# Fitting a nanobody to the strands of a UPF0145 protein

A surface made of beta strands poses an awkward chemical problem: greasy and charged side chains lie close together, and a binder must cover the former without leaving the latter short of partners. The target here, the UPF0145 protein BLi01945/BL05168 from Bacillota, presents such a surface to a nanobody.

Target sequence: MIIVTTDTIANQNIVEVKGLVTSSIVQSRNIGKDILSGLKSVIGGELKNYTQMLEDSKKAVRERLVNQAEELGANAIVGLRFELSAGQGTSELIGYGTAVVIG

Starting nanobody: EVQLQASGGGLVQAGGSLRLSCAASGSISSIHSMAWYRQSPGKERELVAKSSAGSKYYADSVKGRFTISNDAAKNTVDLQMNSLKPEDTAVYYCNARLFIEVGSGYRLEEVWGQGTQVTVSS

The predicted pose of the binder on its target:
């Protein structure tokens, strides 16, 4: 499945729009709040535990979007976006895009 | 344009109840979440309650007293506020994250309503 963040795919024609695909993962830890509230004071180091959790979440959401697009009869996703939404004691990674048929 | 219209605020005595309502209007493809926030003077705006994908979240300070409910057919979210306390006094804001069509694609947008004042007297 071809997946792009652009609205078009170079040298390909979109022949049919199948619709919105979207999925999200809610974690019991508020990653966005932790980053904003002062973890920036950590000198010289990446927050590797949060990085790994985000990478795993992106992978899971991407797989769910692909499955939804395949169920719709699509062969590509355009306009892929990820957004992080912070809440009290949780965070949500939202993925979405437009399932299409390229021909 | 998507707009949120909040209503139902007012003055109430401690121990009383109020029901806030928020209606979304405009060209909406689907609603991801709707929520209520509040802000007291000199304080940061805080999440009070949120309804998202069949899940509901409540701030600890309101849990057991406030109930969020939504009507997907009417694109509304209500906040039933029971056993009100003076510390619940604030401007209450509704918030939505929702998908709109842009060309042949979609964007997730965040929209805020106007505040409605809730005042709880002792």
């Amino acid at each position: 499945m071809i997946i792009v963040t652009t609205d078009t795919i170079a040298n390909q024609n979109i022949v049919e729009v199948k619709g919105l695909v979207t999925s999200s993962i809610v974690q019991s830890r508020n990653i966005g709040k932790d980053i904003l509230s002062g973890l920036k004071s950590v000198i010289g180091g990446e927050l590797k535990n949060y990085t790994q959790m985000l990478e795993d979440s992106k992978k899971a959401v991407r797989e769910r979007l692909v499955n939804q697009a395949e169920e719709l009869g699509a062969n590509a996703i355009v306009g892929l976006r990820f957004e992080l939404s912070a809440g009290q004691g949780t965070s949500e990674l939202i993925g979405y895009g437009t399932a299409v048929v390229i021909g | 344009e998507v707009q949120l219209q909040a209503s139902g605020g007012g003055l109430v005595q401690a121990g009383g109840s109020l029901r806030l309502s928020c209606a979304a209007s405009g060209s909406i493809s689907s609603i991801h979440s709707m929520a209520w926030y509040r802000q007291s003077p000199g304080k940061e705006r805080e999440l009070v309650a949120k309804s998202s994908a069949g899940s509901k979240y409540y701030a600890d300070s309101v849990k057991g007293r406030f109930t969020i409910s939504n009507d997907a057919a009417k694109n509304t979210v209500d906040l039933q506020m029971n056993s009100l306390k003076p510390e619940d006094t604030a401007v209450y804001y509704c918030n939505a994250r929702l998908f709109i069509e842009v060309g042949s694609g979609y964007r997730l947008e965040e929209v805020w309503g106007q505040g409605t004042q809730v005042t709880v007297s002792s």

All structures and binding outcomes here come from computation, not experiment. Numbering runs sequentially along each chain, without an antibody scheme. Replacements are always in the nanobody, and each candidate is built on and compared with the baseline, the best design so far.

## H32N and G105T

What do H32N in CDR1 and G105T in CDR3 do together?

Prediction: The pair is predicted to be advantageous and enters the baseline. N32 retains the histidine's hydrogen bond to target E92 and its contact with I94. Where glycine only grazes target T98, threonine rests against both T98 and D7. Elsewhere, binder Y57 gains contact with target G89, and binder R97 with S85. Added packing may explain the gain, though this candidate cannot divide the credit.

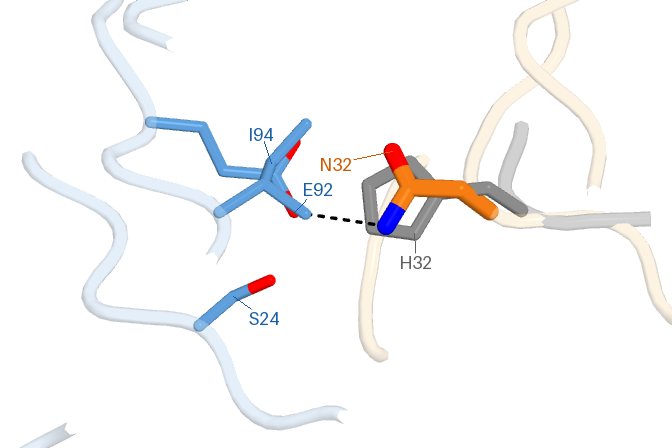
H32N beside target S24, E92 and I94, with the old side chain gray, the new one orange and target residues blue. These views use one predicted model apiece and draw its polar contacts as dashes; the text goes by what most predictions agree on, which may be fewer bonds.

## S52N and L108V

How does the design take S52N in CDR2 with L108V in CDR3?

Prediction: It is expected to bind much more weakly, and no reliable complex emerges. In the baseline, S52 hydrogen-bonds to target E92, while L108 lies against target E83, I94 and Y96. Asparagine is bulkier than serine and valine shorter than leucine, so either could spoil the fit.

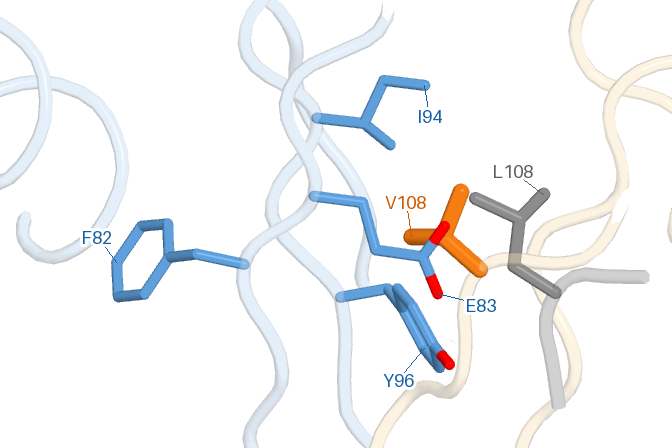
L108V with target E83, I94 and Y96.

## T105Q and Y106S

What follows from the neighboring CDR3 replacements T105Q and Y106S?

Prediction: The modelled interaction gets far weaker, with no dependable binding geometry. Baseline Y106 covers target G19, L20 and T98, and its backbone hydrogen-bonds to T98. Serine gives up that broad ring, a plausible cause, although glutamine may also disturb T105's place against target D7 and T98.

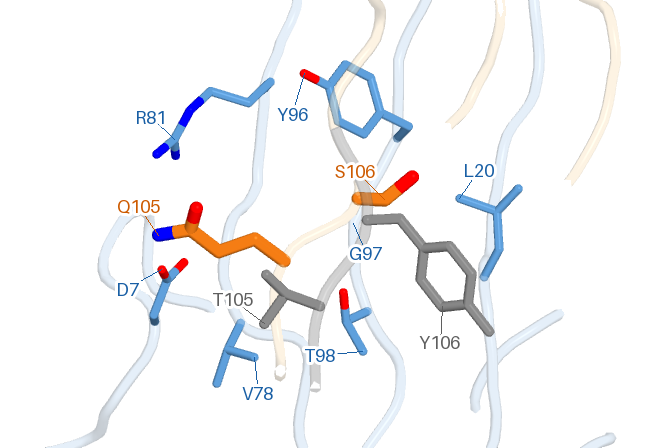
Y106S and T105Q with target D7, L20 and T98.

## S30M and R107K

What is the effect of S30M in CDR1 with R107K in CDR3?

Prediction: This candidate is predicted to bind more tightly and becomes the baseline. S30 hardly reaches target L20, whereas the longer, nonpolar methionine settles against L20 and T22. R107's salt bridge to target D7 disappears, and lysine merely brushes target Y96. The new hydrophobic contact may outweigh the lost charge pair, but neither replacement is tested alone.

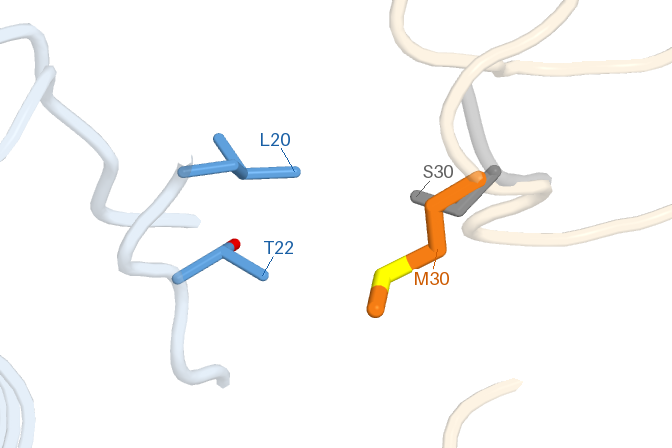
S30M with target L20 and T22.

## Y57F

What happens when Y57F removes a hydroxyl from CDR2?

Prediction: The replacement is predicted to be tolerated, with about the same outcome, and the baseline keeps tyrosine. Y57 hydrogen-bonds to the backbone of target Q88 and leans on G89 and T90. Phenylalanine keeps only the T90 contact, suggesting that the ring matters more than the hydroxyl.

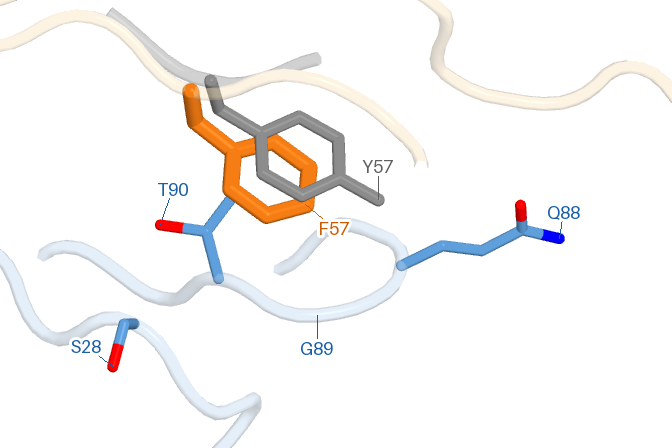
Y57F with target Q88, G89 and T90.

## S104F

How does S104F in CDR3 fare?

Prediction: The modelled interaction gets stronger, and F104 joins the baseline. Serine only skims target V17 and T98, while phenylalanine spreads over D7, I14 and V17. The ring probably helps by covering the hydrophobic isoleucine and valine, which serine is too small and polar to do.

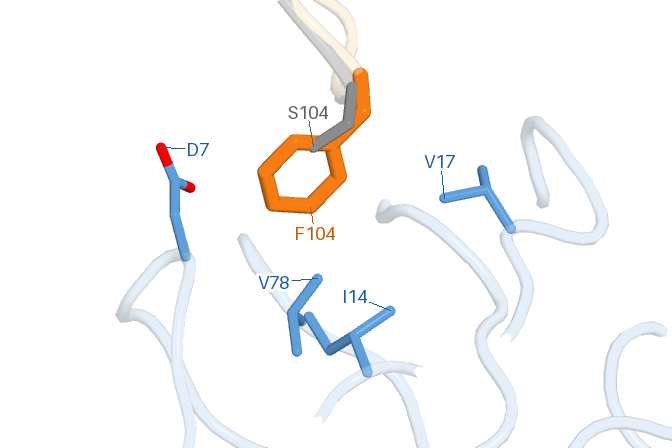
S104F with target D7, I14 and V17.

## Y57K

What does Y57K do in CDR2?

Prediction: Lysine is predicted to be severely damaging, leaving the nanobody without a credible placement. Tyrosine's contacts are with target Q88, G89 and T90, none of them acidic. Since phenylalanine is tolerated, the likely trouble is exchanging a flat ring for a flexible, charged chain.

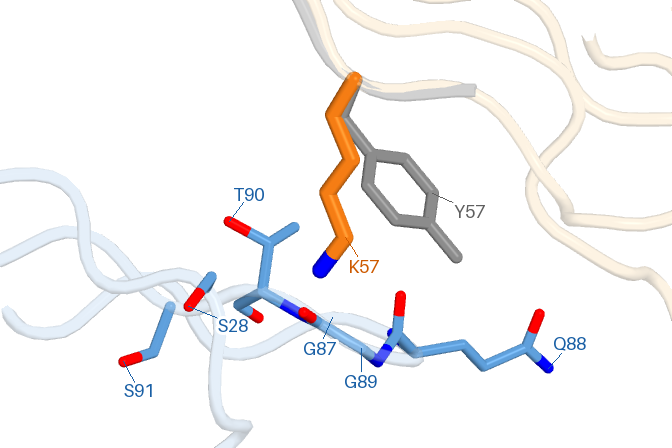
Y57K with target Q88, G89 and T90.

## R97Q and L108S

What comes of pairing R97Q and L108S in CDR3?

Prediction: Much weaker binding is expected, and the complex becomes uncertain. Baseline R97 touches and hydrogen-bonds to target S85, and glutamine has less reach and no charge. Serine, meanwhile, offers little of leucine's nonpolar surface to target I94 and Y96. Either loss could be responsible.

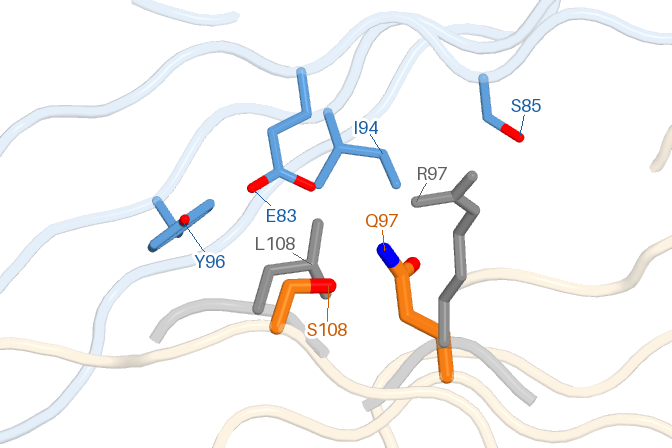
L108S and R97Q with target E83, S85, I94 and Y96.

## T105G

What if T105G restores the starting glycine in CDR3?

Prediction: The candidate is predicted to bind more weakly, so threonine stays. T105 now touches target D7 and T98 only lightly, and glycine just grazes T98. However, binder F104 also loses contact with D7, and framework L47 loses its backbone hydrogen bond to target Q88. Threonine may therefore help by steadying the loop, which glycine leaves more flexible.

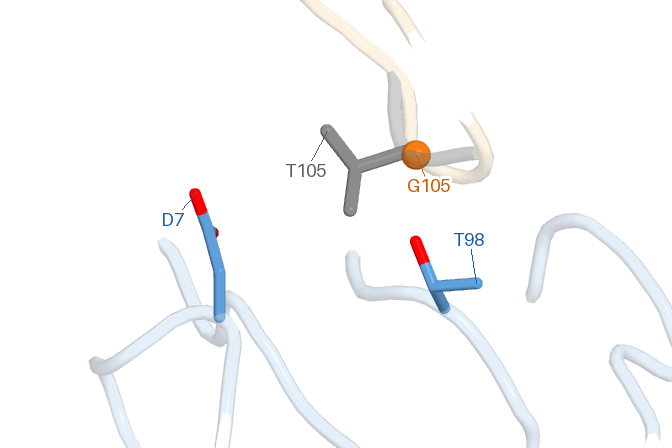
T105G with target D7 and T98.

## S33Y and F99D

Where do S33Y in CDR1 and F99D in CDR3 take the design?

Prediction: The modelled interaction weakens sharply, and no trustworthy arrangement is found. F99 lies across target L20, T22 and Y96, a largely nonpolar patch poorly suited to aspartate's charge. S33 scarcely meets target E92, but tyrosine could crowd that spot, so the cause remains open.

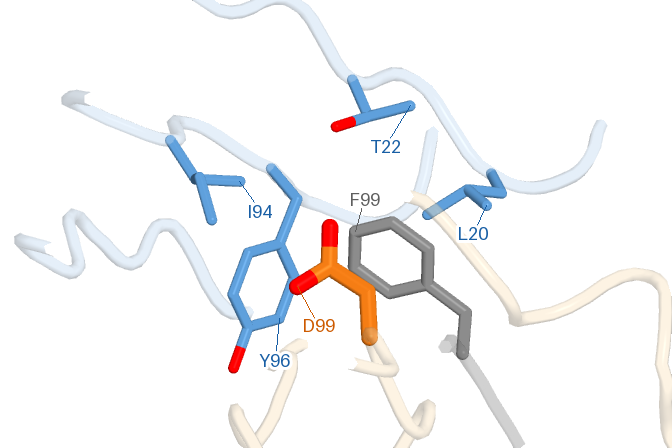
F99D with target L20, T22 and Y96.

## L108I

How does the isomer swap L108I in CDR3 play out?

Prediction: It is predicted to be highly damaging, with no convincing complex. Isoleucine matches leucine in size and greasiness but branches nearer the backbone. The fit against target E83, I94 and Y96 thus appears to depend on shape, though the contacts do not explain so large an effect.

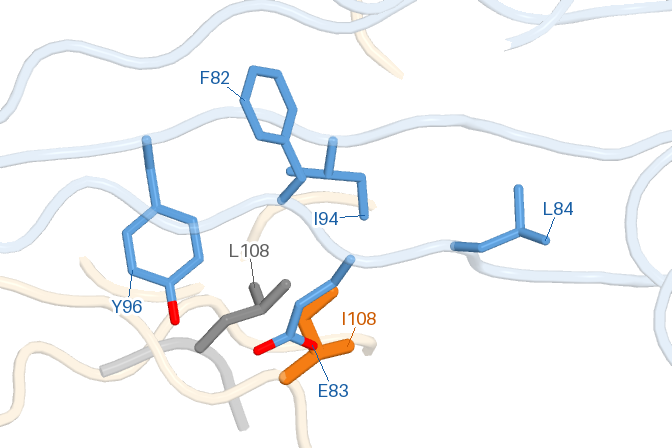
L108I with target E83, I94 and Y96.

## N32M and L108I

What changes when N32M in CDR1 accompanies L108I in CDR3?

Prediction: This candidate is expected to bind far more weakly than the baseline, without a settled position on the target. Methionine cannot donate N32's hydrogen bond to target E92. Yet L108I alone already produces such a drop, so little can be concluded about N32M.

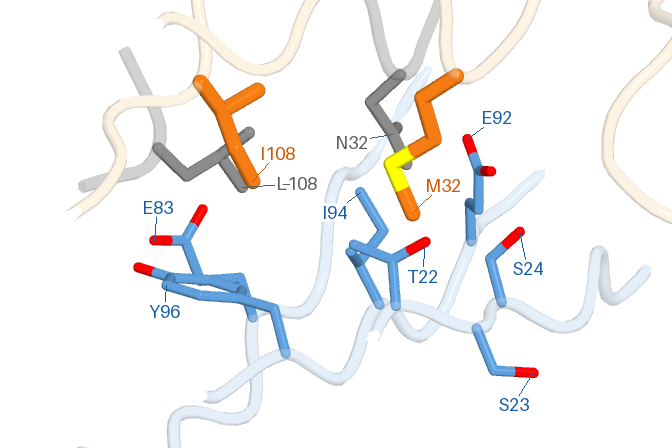
L108I and N32M with target E83, E92, I94 and Y96.

## S52E and F99W

What results from S52E in CDR2 and F99W in CDR3?

Prediction: The pair is predicted to be very damaging, and the binding mode is unresolved. Glutamate would put a negative charge where serine hydrogen-bonds to acidic target E92. Tryptophan may also be too large for F99's seat on target L20, T22 and Y96. The two effects cannot be separated.

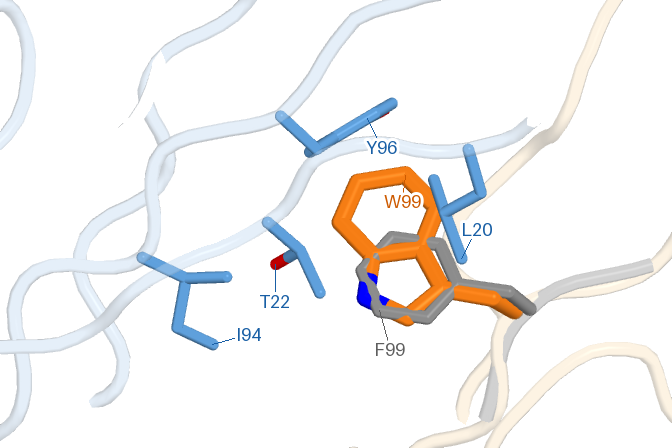
F99W with target L20, T22 and Y96.

## S52Q

What does S52Q do by itself in CDR2?

Prediction: The modelled interaction gets weaker, and serine is retained. Glutamine preserves the hydrogen bond to target E92 and also presses against that residue. Binder L47 gains contact with target Q88 and binder R97 forms a salt bridge with E83, but binder Y57 loses its bond to the Q88 backbone. Y57F tolerates that loss, so the contacts leave the decline unexplained. The longer side chain may simply fit less comfortably.

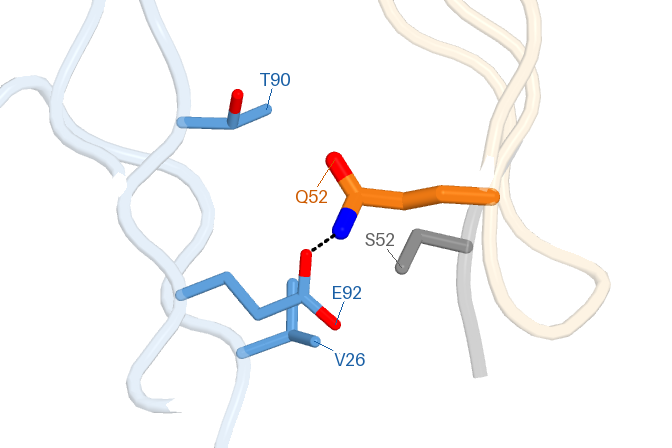
S52Q with target V26, T90 and E92.

## S33W and L108S

How do S33W in CDR1 and L108S in CDR3 combine?

Prediction: Binding is predicted to be far weaker, with no reliable structure for the complex. Serine again removes leucine's bulk beside target E83, I94 and Y96, consistent with the other replacements at 108. Tryptophan might also crowd target E92, which S33 only brushes.

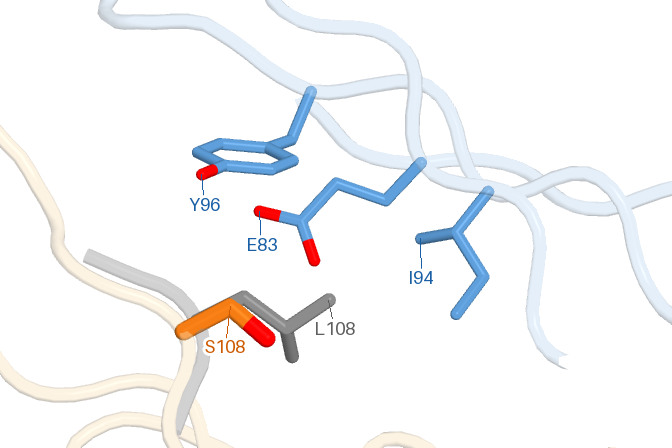
L108S with target E83, I94 and Y96.

## F104R and Y106L

What is the outcome of F104R and Y106L in CDR3?

Prediction: The modelled interaction becomes much weaker, and the nanobody's placement is doubtful. Arginine might pair with target D7, but it suits F104's other partners, I14 and V17, poorly. Leucine lacks the flat face that Y106 lays over target G19, L20 and T98. Both rings go at once, so neither takes the blame alone.

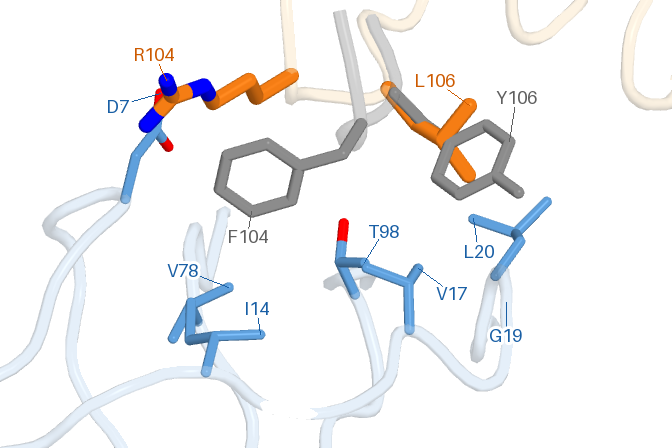
Y106L and F104R with target D7, I14, V17, G19, L20 and T98.

## What this target wants

The best design carries S30M, H32N, S104F, G105T and R107K. It is predicted to bind far more tightly than the start, with moderate confidence in its interface.

Final nanobody: EVQLQASGGGLVQAGGSLRLSCAASGSISMINSMAWYRQSPGKERELVAKSSAGSKYYADSVKGRFTISNDAAKNTVDLQMNSLKPEDTAVYYCNARLFIEVGFTYKLEEVWGQGTQVTVSS

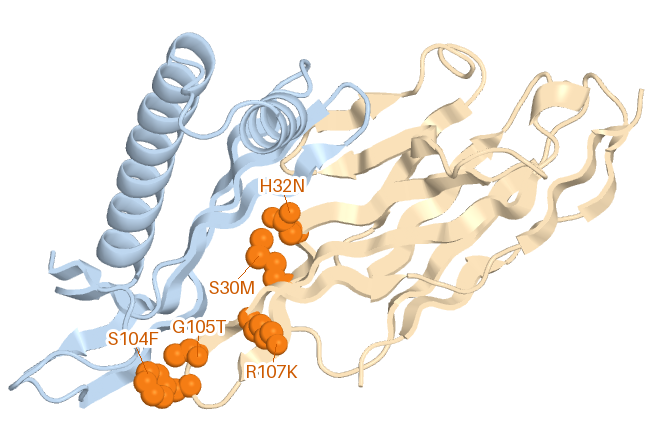
The whole final complex, with the target pale blue, the binder pale orange and side chains that differ from the start as orange spheres.

The predictions favor broad nonpolar coverage of the strands, mostly from CDR3. Binder F104 covers target I14 and V17, Y106 covers G19, L20 and T98, and F99 and M30 share L20 and T22. Binder L108, against I94 and Y96, seems to need leucine's particular shape. The support is clearest for F104 and L108, since the others change only in pairs.

Around this core, the predictions favor polar partners for target E92: binder N32 and S52 supply hydrogen bonds, and K50 a salt bridge. Binder R97 meets target S85, an aromatic ring at binder position 57 rests on target T90, and threonine is preferred to glycine at binder position 105.

The predictions argue against isoleucine at 108, lysine at 57 and glutamine at 52. Less directly, they discourage shrinking L108, replacing the CDR3 rings or putting bulky aromatics at 33.